# Fitting an antibody to a charged and hydrophobic enzyme surface

A surface that mixes charged side chains with exposed leucines and valines poses a double problem: a binder must cover the hydrophobic groups while offering partners to the polar groups it strips of water. Here that surface belongs to a catechol 2,3-dioxygenase-like lactoylglutathione lyase family enzyme from Actinomycetes, and the binder is an antibody Fv.

Target sequence: MNPQPRFTLAATTLDAPDAHELAQFYQGLLGWPMRKVEPGWVEIAPPDGSPGLSFQTEPLFARPRWPSTRSEQQMMMHLDIEVNDLSSAVEHALALGATVADFQPQDDVRVLFDPAGHPFCLFVRTGPSA

Starting antibody: VH: QVQLVQSGAEVKKPGSSVKVSCKASGYTFSNHILSWVRQAPGQGLEYLGYILPIEDIRNYNEKFKGRVTITADKSTSTAYMELSSLRSEDTAVYYCARLIPNYDGERDEAVWGQGTMVTVSS VL: DVVMTQSPLSLPVTLGQPASISCRSSQSLLLNGGNTYLNWFQQRPGQSPRRLIYKVSNRDSGVPDRFSGSGSGTDFTLKISRVEAEDVGVYYCMQSIQLRLTFGQGTKLEIK

Predicted complex (target, then binder):
Amino acid sequence: MNPQPRFTLAATTLDAPDAHELAQFYQGLLGWPMRKVEPGWVEIAPPDGSPGLSFQTEPLFARPRWPSTRSEQQMMMHLDIEVNDLSSAVEHALALGATVADFQPQDDVRVLFDPAGHPFCLFVRTGPSA
Amino acid sequence: QVQLVQSGAEVKKPGSSVKVSCKASGYTFSNHILSWVRQAPGQGLEYLGYILPIEDIRNYNEKFKGRVTITADKSTSTAYMELSSLRSEDTAVYYCARLIPNYDGERDEAVWGQGTMVTVSS
Amino acid sequence: DVVMTQSPLSLPVTLGQPASISCRSSQSLLLNGGNTYLNWFQQRPGQSPRRLIYKVSNRDSGVPDRFSGSGSGTDFTLKISRVEAEDVGVYYCMQSIQLRLTFGQGTKLEIK
């Protein structure tokens, strides 16, 4: 019987002009402790052992354009972060250095840019299922 | 082409209120912080507070002890600053301004309204 | 609140000579080892303020290169390499590390 390979998602990695600056933003936003801090590389994760975020300094980083255009850097991926209250969460994110995107396609979601320009979403769950 | 156009000068008596308007154009009004700043004659700039209209988030300088109310009308892209219980020391030029960048690259401008002179005299 | 302190408050300068304005903050304006959120504004007589410099040293669009900013942490400087008549006015530093913005007292620049 051949052993099956096991896969565990360890983290999602975000590029940034400065990994430390971006990591501190998400640390402030999510409240996750730093696990590892090196030049150009930072890791944060929840204490419960679930997958975290990693941050990598990319010298050639280009801010993503959202909504996308053909000729500019696309976001490719983004984070969805559930919050308990949109207004307080948005104000908190702004205080940490985020900005609100001009285009907001949904009322129960707020699209923001992190300090490196990655789009991300804050949302509250609505209805009976979460 | 970001513009902030304010209402005209006002002369008020002590104890009354004033409401200054600021009409915005050239950007997505509701999604940006708009700040209010005043300047007494011959004095420096004094921060009053801000609003983020999309979430109706308002924050005020504690110095004013609830005399300041900042509101916005998203349908007309107009913000308002109301100062109540006016005193002679409230005589100042009142500015609305977009000072906190909502920026992701290339066009991050600070923009000030033209100012509204409010004179409080008996 | 972050307290911003400028010096000098009055700066008479001979036309064509350099000028220098200092600004000190009550706490570091460096966010997370990255950007430093110190801005400089110019207010000409009878006009609204306009931004000259953001993030310590970046000139805004249309600002002449005779204006430069420098500094780090809590200590900052605006320099004008050769003062021109149009530079008369009041100069303010402003911190934007917090959403509750605060300004220095202003430095009135005059031609002697």
């Amino acid at each position: 019987m051949n052993p099956q390979p096991r896969f565990t998602l360890a983290a999602t990695t975000l590029d940034a002009p400065d990994a430390h600056e971006l990591a501190q933003f998400y640390q402030g936003l999510l409240g996750w402790p730093m696990r590892k801090v090196e030049p150009g590389w930072v890791e944060i994760a929840p204490p419960d052992g679930s997958p975290g975020l990693s941050f990598q300094t990319e010298p050639l980083f280009a801010r993503p354009r959202w909504p996308s255009t053909r000729s500019e850097q696309q976001m490719m991926m983004h984070l969805d972060i559930e919050v308990n209250d949109l207004s307080s969460a948005v104000e908190h994110a702004l205080a940490l250095g985020a900005t609100v995107a001009d285009f907001q396609p949904q009322d129960d979601v707020r699209v923001l840019f992190d300090p490196a320009g990655h789009p991300f979403c804050l949302f509250v769950r609505t209805g009976p299922s979460a | 082409q970001v513009q902030l156009v304010q209402s005209g000068a006002e002369v008020k008596k002590p104890g009354s209120s004033v409401k200054v308007s600021c009409k915005a154009s050239g950007y997505t009004f509701s999604n940006h912080i708009l700040s209010w700043v005043r300047q007494a004659p011959g004095q420096g700039l004094e921060y009053l507070g801000y609003i983020l209209p999309i979430e109706d988030i308002r924050n005020y300088n504690e110095k004013f002890k609830g005399r300041v109310t900042i509101t916005a009308d998203k349908s007309t892209s107009t913000a308002y600053m109301e100062l109540s219980s006016l005193r002679s020391e409230d005589t100042a030029v009142y500015y609305c301004a977009r000072l906190i960048p909502n920026y992701d690259g290339e066009r991050d401008e600070a923009v000030w309204g033209q100012g509204t002179m409010v004179t409080v005299s008996s | 609140d972050v307290v911003m302190t400028q010096s000098p408050l009055s700066l008479p300068v001979t036309l064509g000579q350099p000028a220098s304005i200092s600004c000190r903050s009550s706490q570091s304006l460096l966010l997370n080892g990255g950007n430093t959120y110190l801005n400089w504004f110019q207010q000409r007589p009878g006009q609204s303020p306009r931004r000259l410099i953001y993030k310590v040293s970046n000139r805004d669009s249309g600002v002449p290169d005779r204006f430069s900013g420098s500094g780090s942490g809590t200590d900052f400087t605006l320099k004008i390499s050769r003062v021109e008549a149009e530079d008369v006015g009041v100069y303010y530093c402003m911190q934007s590390i917090q959403l509750r913005l605060t300004f220095g007292q202003g430095t009135k620049l005059e031609i002697k």

All structures are computer models, and every effect on binding is predicted from them, not measured. Numbering is sequential along each chain; antibody residues carry VH or VL, and all others belong to the target. Each design is compared with its parent, the best design so far.

## The VH loops and their VL neighbours

What happens when VH I54W, E55I and N102Q are made together?

Computed binding goes down sharply. In the parent, VH Glu55 forms a salt bridge with Arg110 and hydrogen bonds with Ser87, while VH Ile54 rests against Arg110. Isoleucine cannot supply the glutamate's polar side-chain contacts, a plausible cost, though the design has no reliable pose to confirm it.

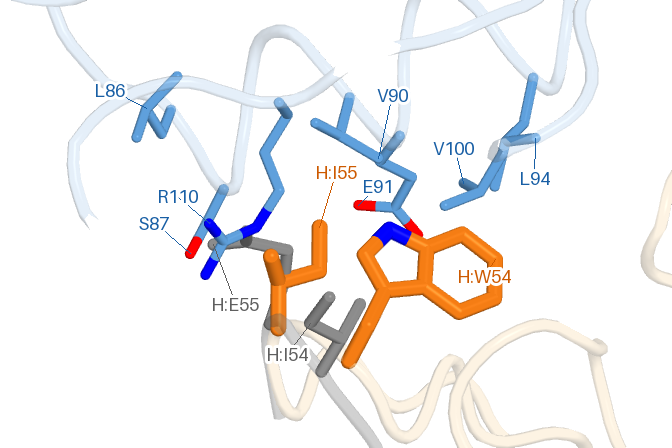
VH E55I and I54W are overlaid on the parent's pose near Ser87 and Arg110, with old side chains gray, new ones orange and target residues blue. Throughout, dashed lines are the polar contacts of just the one model drawn; the description keeps to bonds found in a majority of the models.

How does VH D104N fare alongside VL G34R, N35F and L99F?

The design comes out far behind in the prediction. The parent's VL Leu99 sits against Leu94 and Ala95, and the backbone of VH Asp104 hydrogen-bonds to Arg63. The larger VL side chains may crowd the target's helices, but their placement is uncertain.

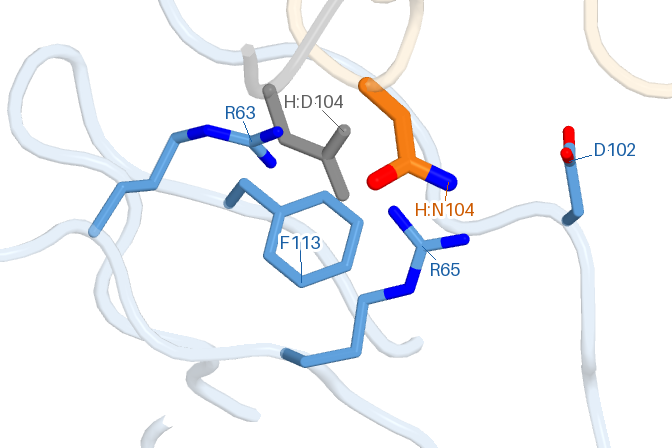
VH D104N is shown with target Arg63 and Arg65.

What follows from VH L52H and N59R with VL N32V?

The modelled interaction gets much weaker. Originally VH Leu52 grazes Val90, Leu94 and Val100, and VL Asn32 lies against Gln24. Histidine would bring polarity to a hydrophobic patch, while valine would remove it beside an amide. Without a dependable structure, both explanations remain guesses.

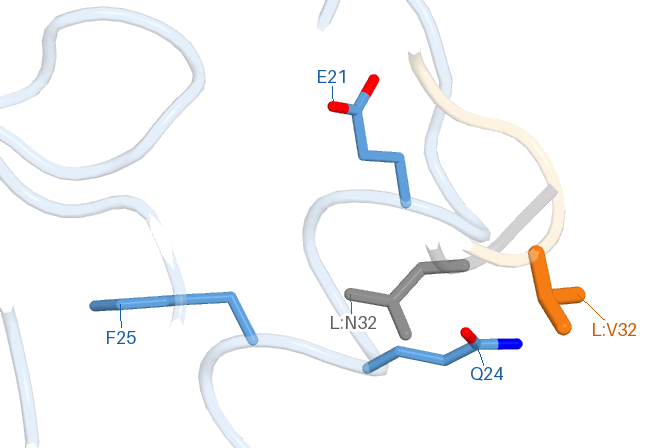
VL N32V is overlaid on the parent's pose near target Gln24.

What do the conservative replacements VH L52M and E55D do?

They are predicted to weaken binding greatly, and no clear pose emerges. Aspartate keeps the charge of VH Glu55 but is one carbon shorter, so it may fail to reach both Ser87 and Arg110. The methionine could also contribute.

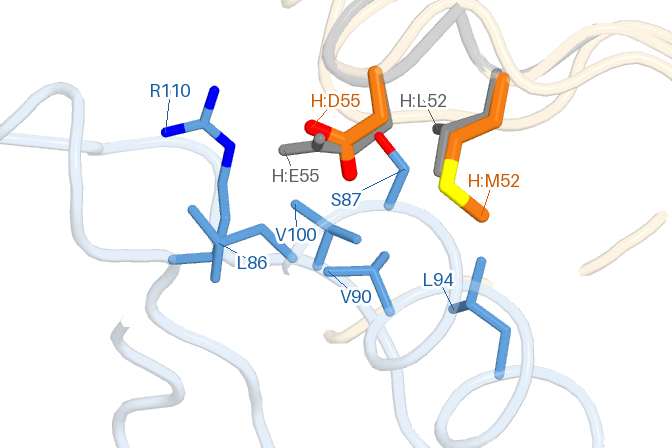
VH E55D and L52M are overlaid on the parent's pose near target Ser87, Leu94 and Arg110.

How about VH E55N, N102T, D104A and G105S?

This design is expected to be a much weaker binder. Neutral asparagine cannot keep the salt bridge to Arg110. The other replacements alter CDR-H3 near Arg63 and Thr99, and the unsettled model cannot separate their effects.

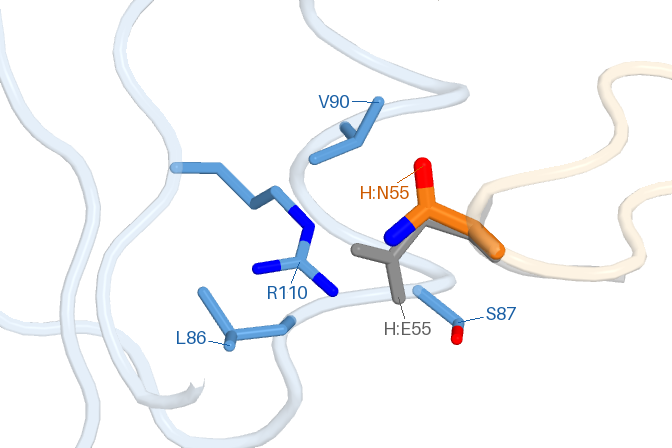
VH E55N is overlaid on the parent's pose beside target Ser87 and Arg110.

What comes of VH I54L, N102Y and Y103F with VL L99F?

Computed binding falls steeply, leaving no trustworthy pose. VH Ile54 against Arg110 and VL Leu99 against Leu94 and Ala95 both give way to other hydrophobic residues. Shape may therefore matter, although the CDR-H3 replacements could equally be responsible.

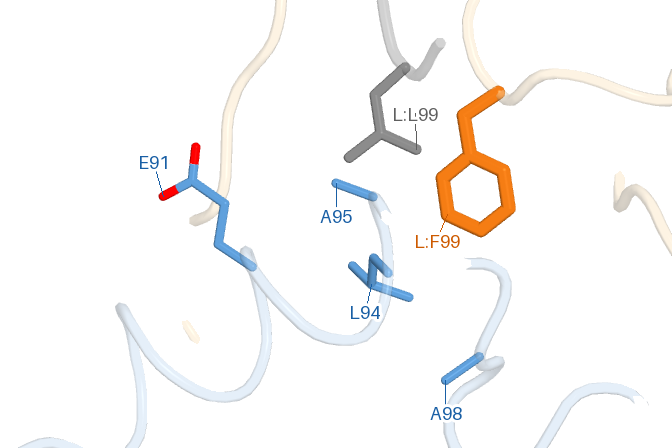
VL L99F is shown with target Leu94 and Ala95.

## CDR-H2 and CDR-L1 along the helices

Where does VH I57L with VL G34S land?

It comes out behind in the prediction. In the parent, VH Ile57 lies against Ser87 and Glu91, and VL Gly34 only brushes Glu21. The new arrangement is uncertain, so contacts do not explain the loss.

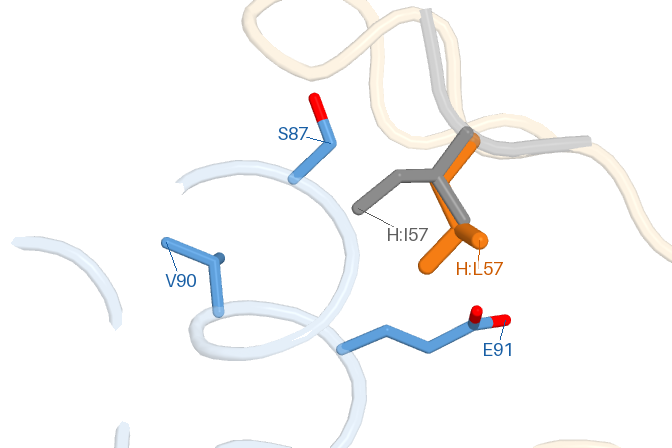
VH I57L is overlaid on the parent's pose near target Ser87 and Glu91.

And if VL G34S is paired with VH R58E?

The modelled interaction gets weaker. VH Arg58 has no persistent target contact, so any effect of reversing its charge may be indirect. Serine is common to this design and the previous one, but neither isolates it or yields a reliable pose.

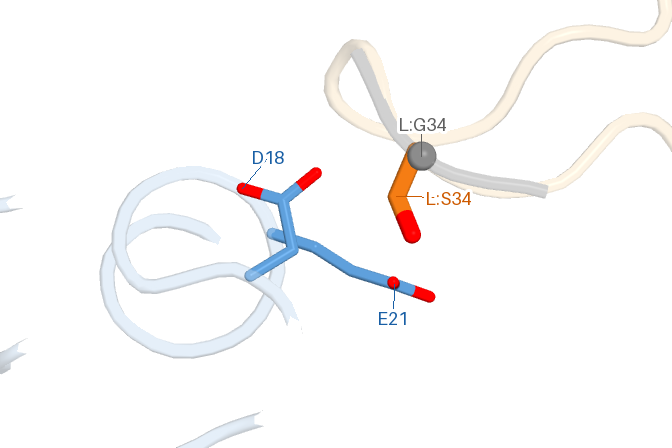
VL G34S is overlaid on the parent's pose near target Asp18 and Glu21.

What does VH E55D do in the company of VL Y37F?

The pair is predicted to weaken binding. VL Tyr37 makes no lasting target contact in the parent, so suspicion falls again on the shortened acid near Ser87 and Arg110, though the geometry is unresolved.

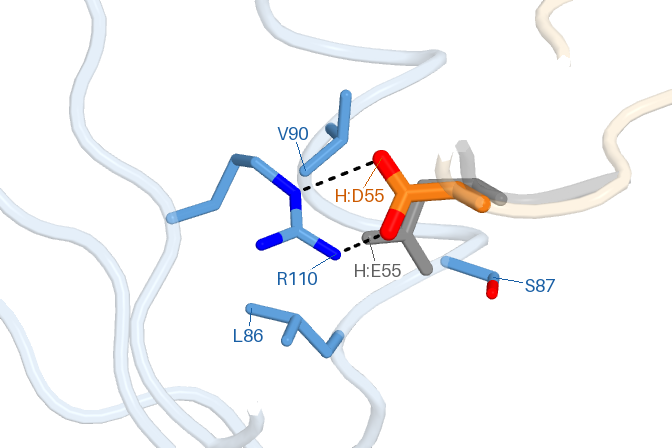
VH E55D is shown with target Ser87, Val90 and Arg110.

How does VH I57L fare with VL Y37R?

Computed binding goes up, and this design becomes the parent. VH Leu57 keeps the contacts with Ser87 and Glu91, while VL Arg37 just reaches Gly97. Elsewhere, VL Leu31 settles against Leu96 and VH Tyr103 hydrogen-bonds to the Ala116 backbone, although VH Glu55 loses its backbone bond to Ser87. The gain may reflect a small repositioning, with neither replacement tested alone.

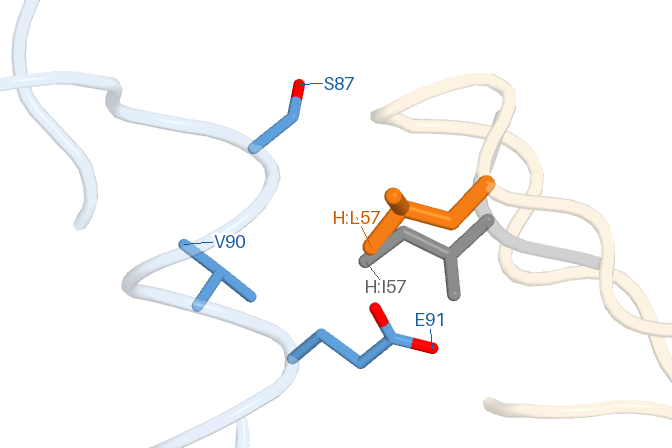
VH I57L is shown with target Ser87, Val90 and Glu91.

## Around target Gln24, Glu91 and Asp102

What is the effect of VH Y50F and D104E with VL L31I and G33P?

The design falls far behind in the prediction and has no convincing pose. Phenylalanine lacks the hydroxyl that VH Tyr50 offers Glu91, and proline may disrupt the backbone hydrogen bond between VL Gly33 and Gln24. The parent's salt bridge from VH Asp104 to Arg63 and its contact with Leu96 could also suffer.

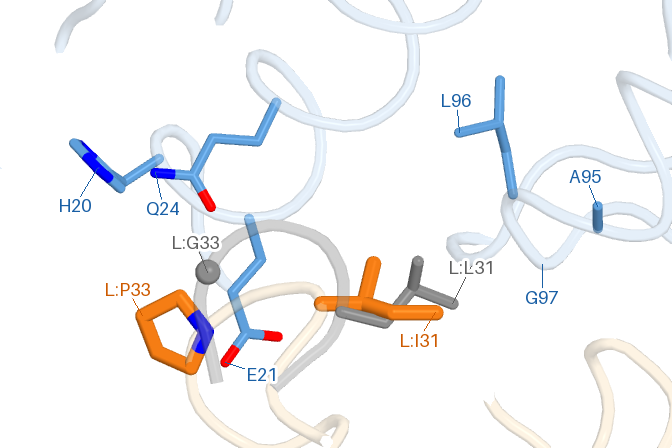
VL L31I and G33P are overlaid on the parent's pose near target Gln24 and Leu96.

What happens with VH T28Q and L52V plus the reversal VL R37Y?

A much weaker binder is expected. The parent's VH Thr28 hydrogen-bonds to Asp102, and VH Leu52 skims Val90 and Leu94. The loss fits a useful role for VL Arg37, but the accompanying replacements and an uncertain pose leave that unproven.

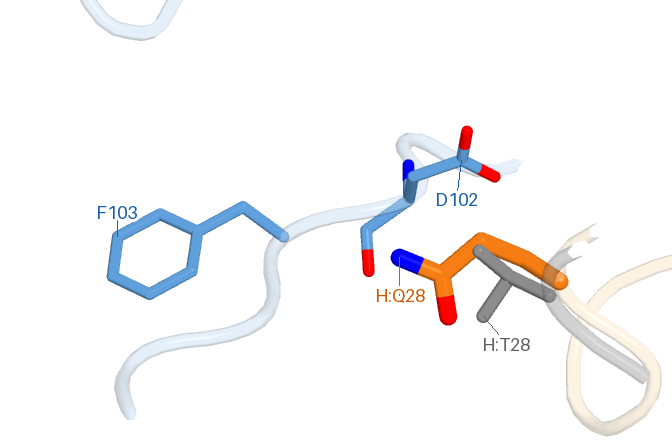
VH T28Q is overlaid on the parent's pose beside target Asp102 and Phe103.

How do VH Y50R and D104G combine with VL N32G?

The modelled interaction becomes far weaker. The glycines remove side chains that meet Arg63 and Gln24, and may loosen their loops. Arginine could in principle pair with Glu91 in place of tyrosine, but no dependable model shows this.

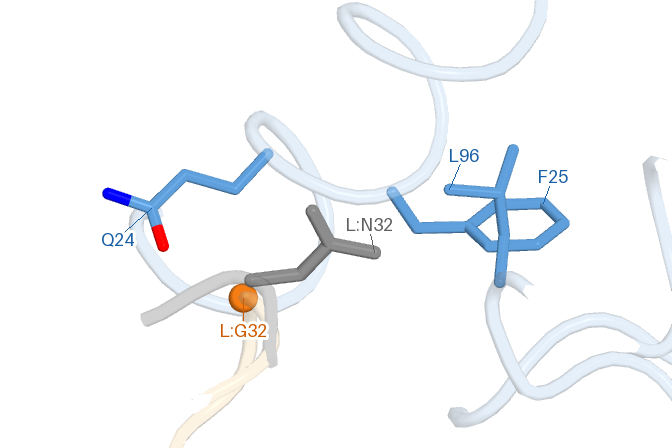
VL N32G is overlaid on the parent's pose near target Gln24 and Leu96.

What results from VH T28A and I33L with VL G34S?

The combination is predicted to strengthen binding and is carried forward. VH Ala28 gives up the hydrogen bond to Asp102 but stays in contact, and VH Leu33 covers Leu94 as isoleucine does. VL Ser34 hydrogen-bonds to Glu21 through both backbone and side chain. Those bonds may help, but the same serine appears in two earlier setbacks, so any benefit seems to depend on context.

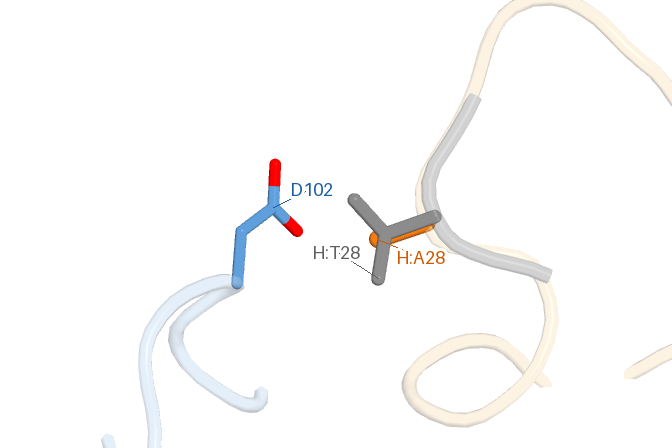
VH T28A is shown beside target Asp102.

## CDR-H3 and the flanking hydrophobic contacts

What do VH I100L, Y103T, G105D and D108N do together?

The design comes out ahead in the prediction and becomes the parent. VH Tyr103, by now resting on Pro115, gives way to a threonine that lightly meets Arg63. The other positions make no consistent target contact before or after. VH Glu55 regains its backbone bond to Ser87, suggesting an indirect effect that the local contacts do not explain.

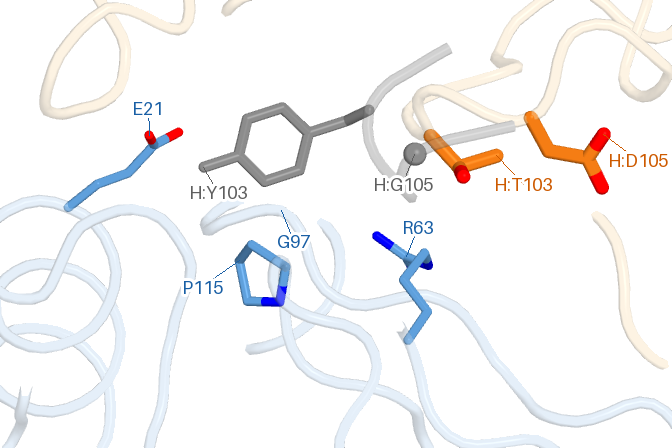
VH Y103T and G105D are shown with target Arg63 and Pro115.

How does VH I54Q fare with VL L31M?

Computed binding goes down a long way. VH Ile54 lies against Gln104 and Arg110, whereas glutamine only grazes Arg110. VH Asn31 also loses its packing against Asp102, and VH Glu55 its backbone bond to Ser87. Since VL Met31 still covers Leu96, the polar glutamine is the likelier cause.

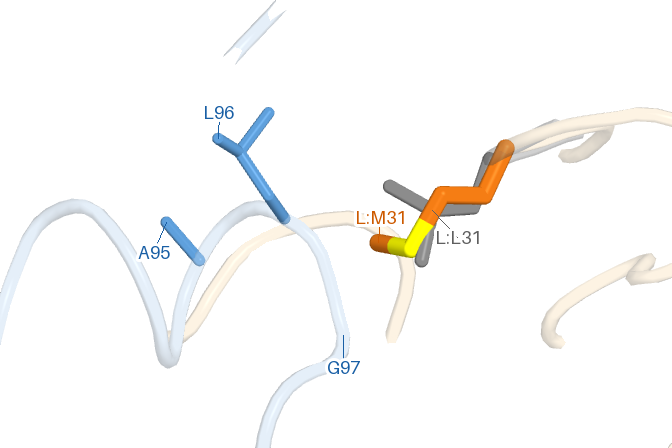
VL L31M is shown with target Ala95, Leu96 and Gly97.

## The whole interface

The best design carries VH T28A, I33L, I57L, I100L, Y103T, G105D and D108N with VL G34S and Y37R. It is expected to be a much stronger binder than the starting antibody, and its interface is modelled with moderate confidence.

Final antibody: VH: QVQLVQSGAEVKKPGSSVKVSCKASGYAFSNHLLSWVRQAPGQGLEYLGYILPIEDLRNYNEKFKGRVTITADKSTSTAYMELSSLRSEDTAVYYCARLLPNTDDERNEAVWGQGTMVTVSS VL: DVVMTQSPLSLPVTLGQPASISCRSSQSLLLNGSNTRLNWFQQRPGQSPRRLIYKVSNRDSGVPDRFSGSGSGTDFTLKISRVEAEDVGVYYCMQSIQLRLTFGQGTKLEIK

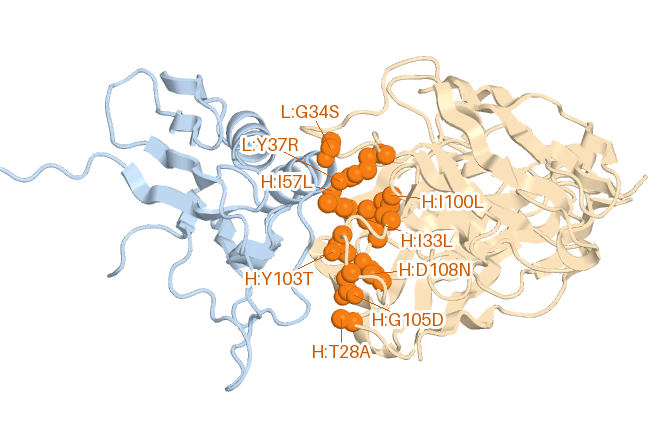
The final complex shows the target in pale blue, the antibody in pale orange and the side chains that differ from the start as orange spheres.

The predictions favor a long acidic side chain, VH Glu55, spanning Ser87 and Arg110. They also favor hydrogen-bond partners for the target's acids: VH Tyr50 for Glu91 and VH His32 for Asp102, with VH Asn31 holding the nearby backbone. Aliphatic side chains supply much of the packing, with VH Ile54 against Gln104 and Arg110, VH Leu57 against Ser87 and Glu91, and VH Leu33, VL Leu99 and VL Leu31 over Leu94 to Leu96. VL Asn32 and VL Gly33 offer Gln24 an amide and an unhindered backbone.

The predictions disfavor designs that shorten or neutralize VH Glu55, replace VH Tyr50, VH Leu52, VH Ile54 or VH Asp104, or enlarge VL Leu99 to phenylalanine. Each warning rests on combined replacements, so none establishes the cost of a single change.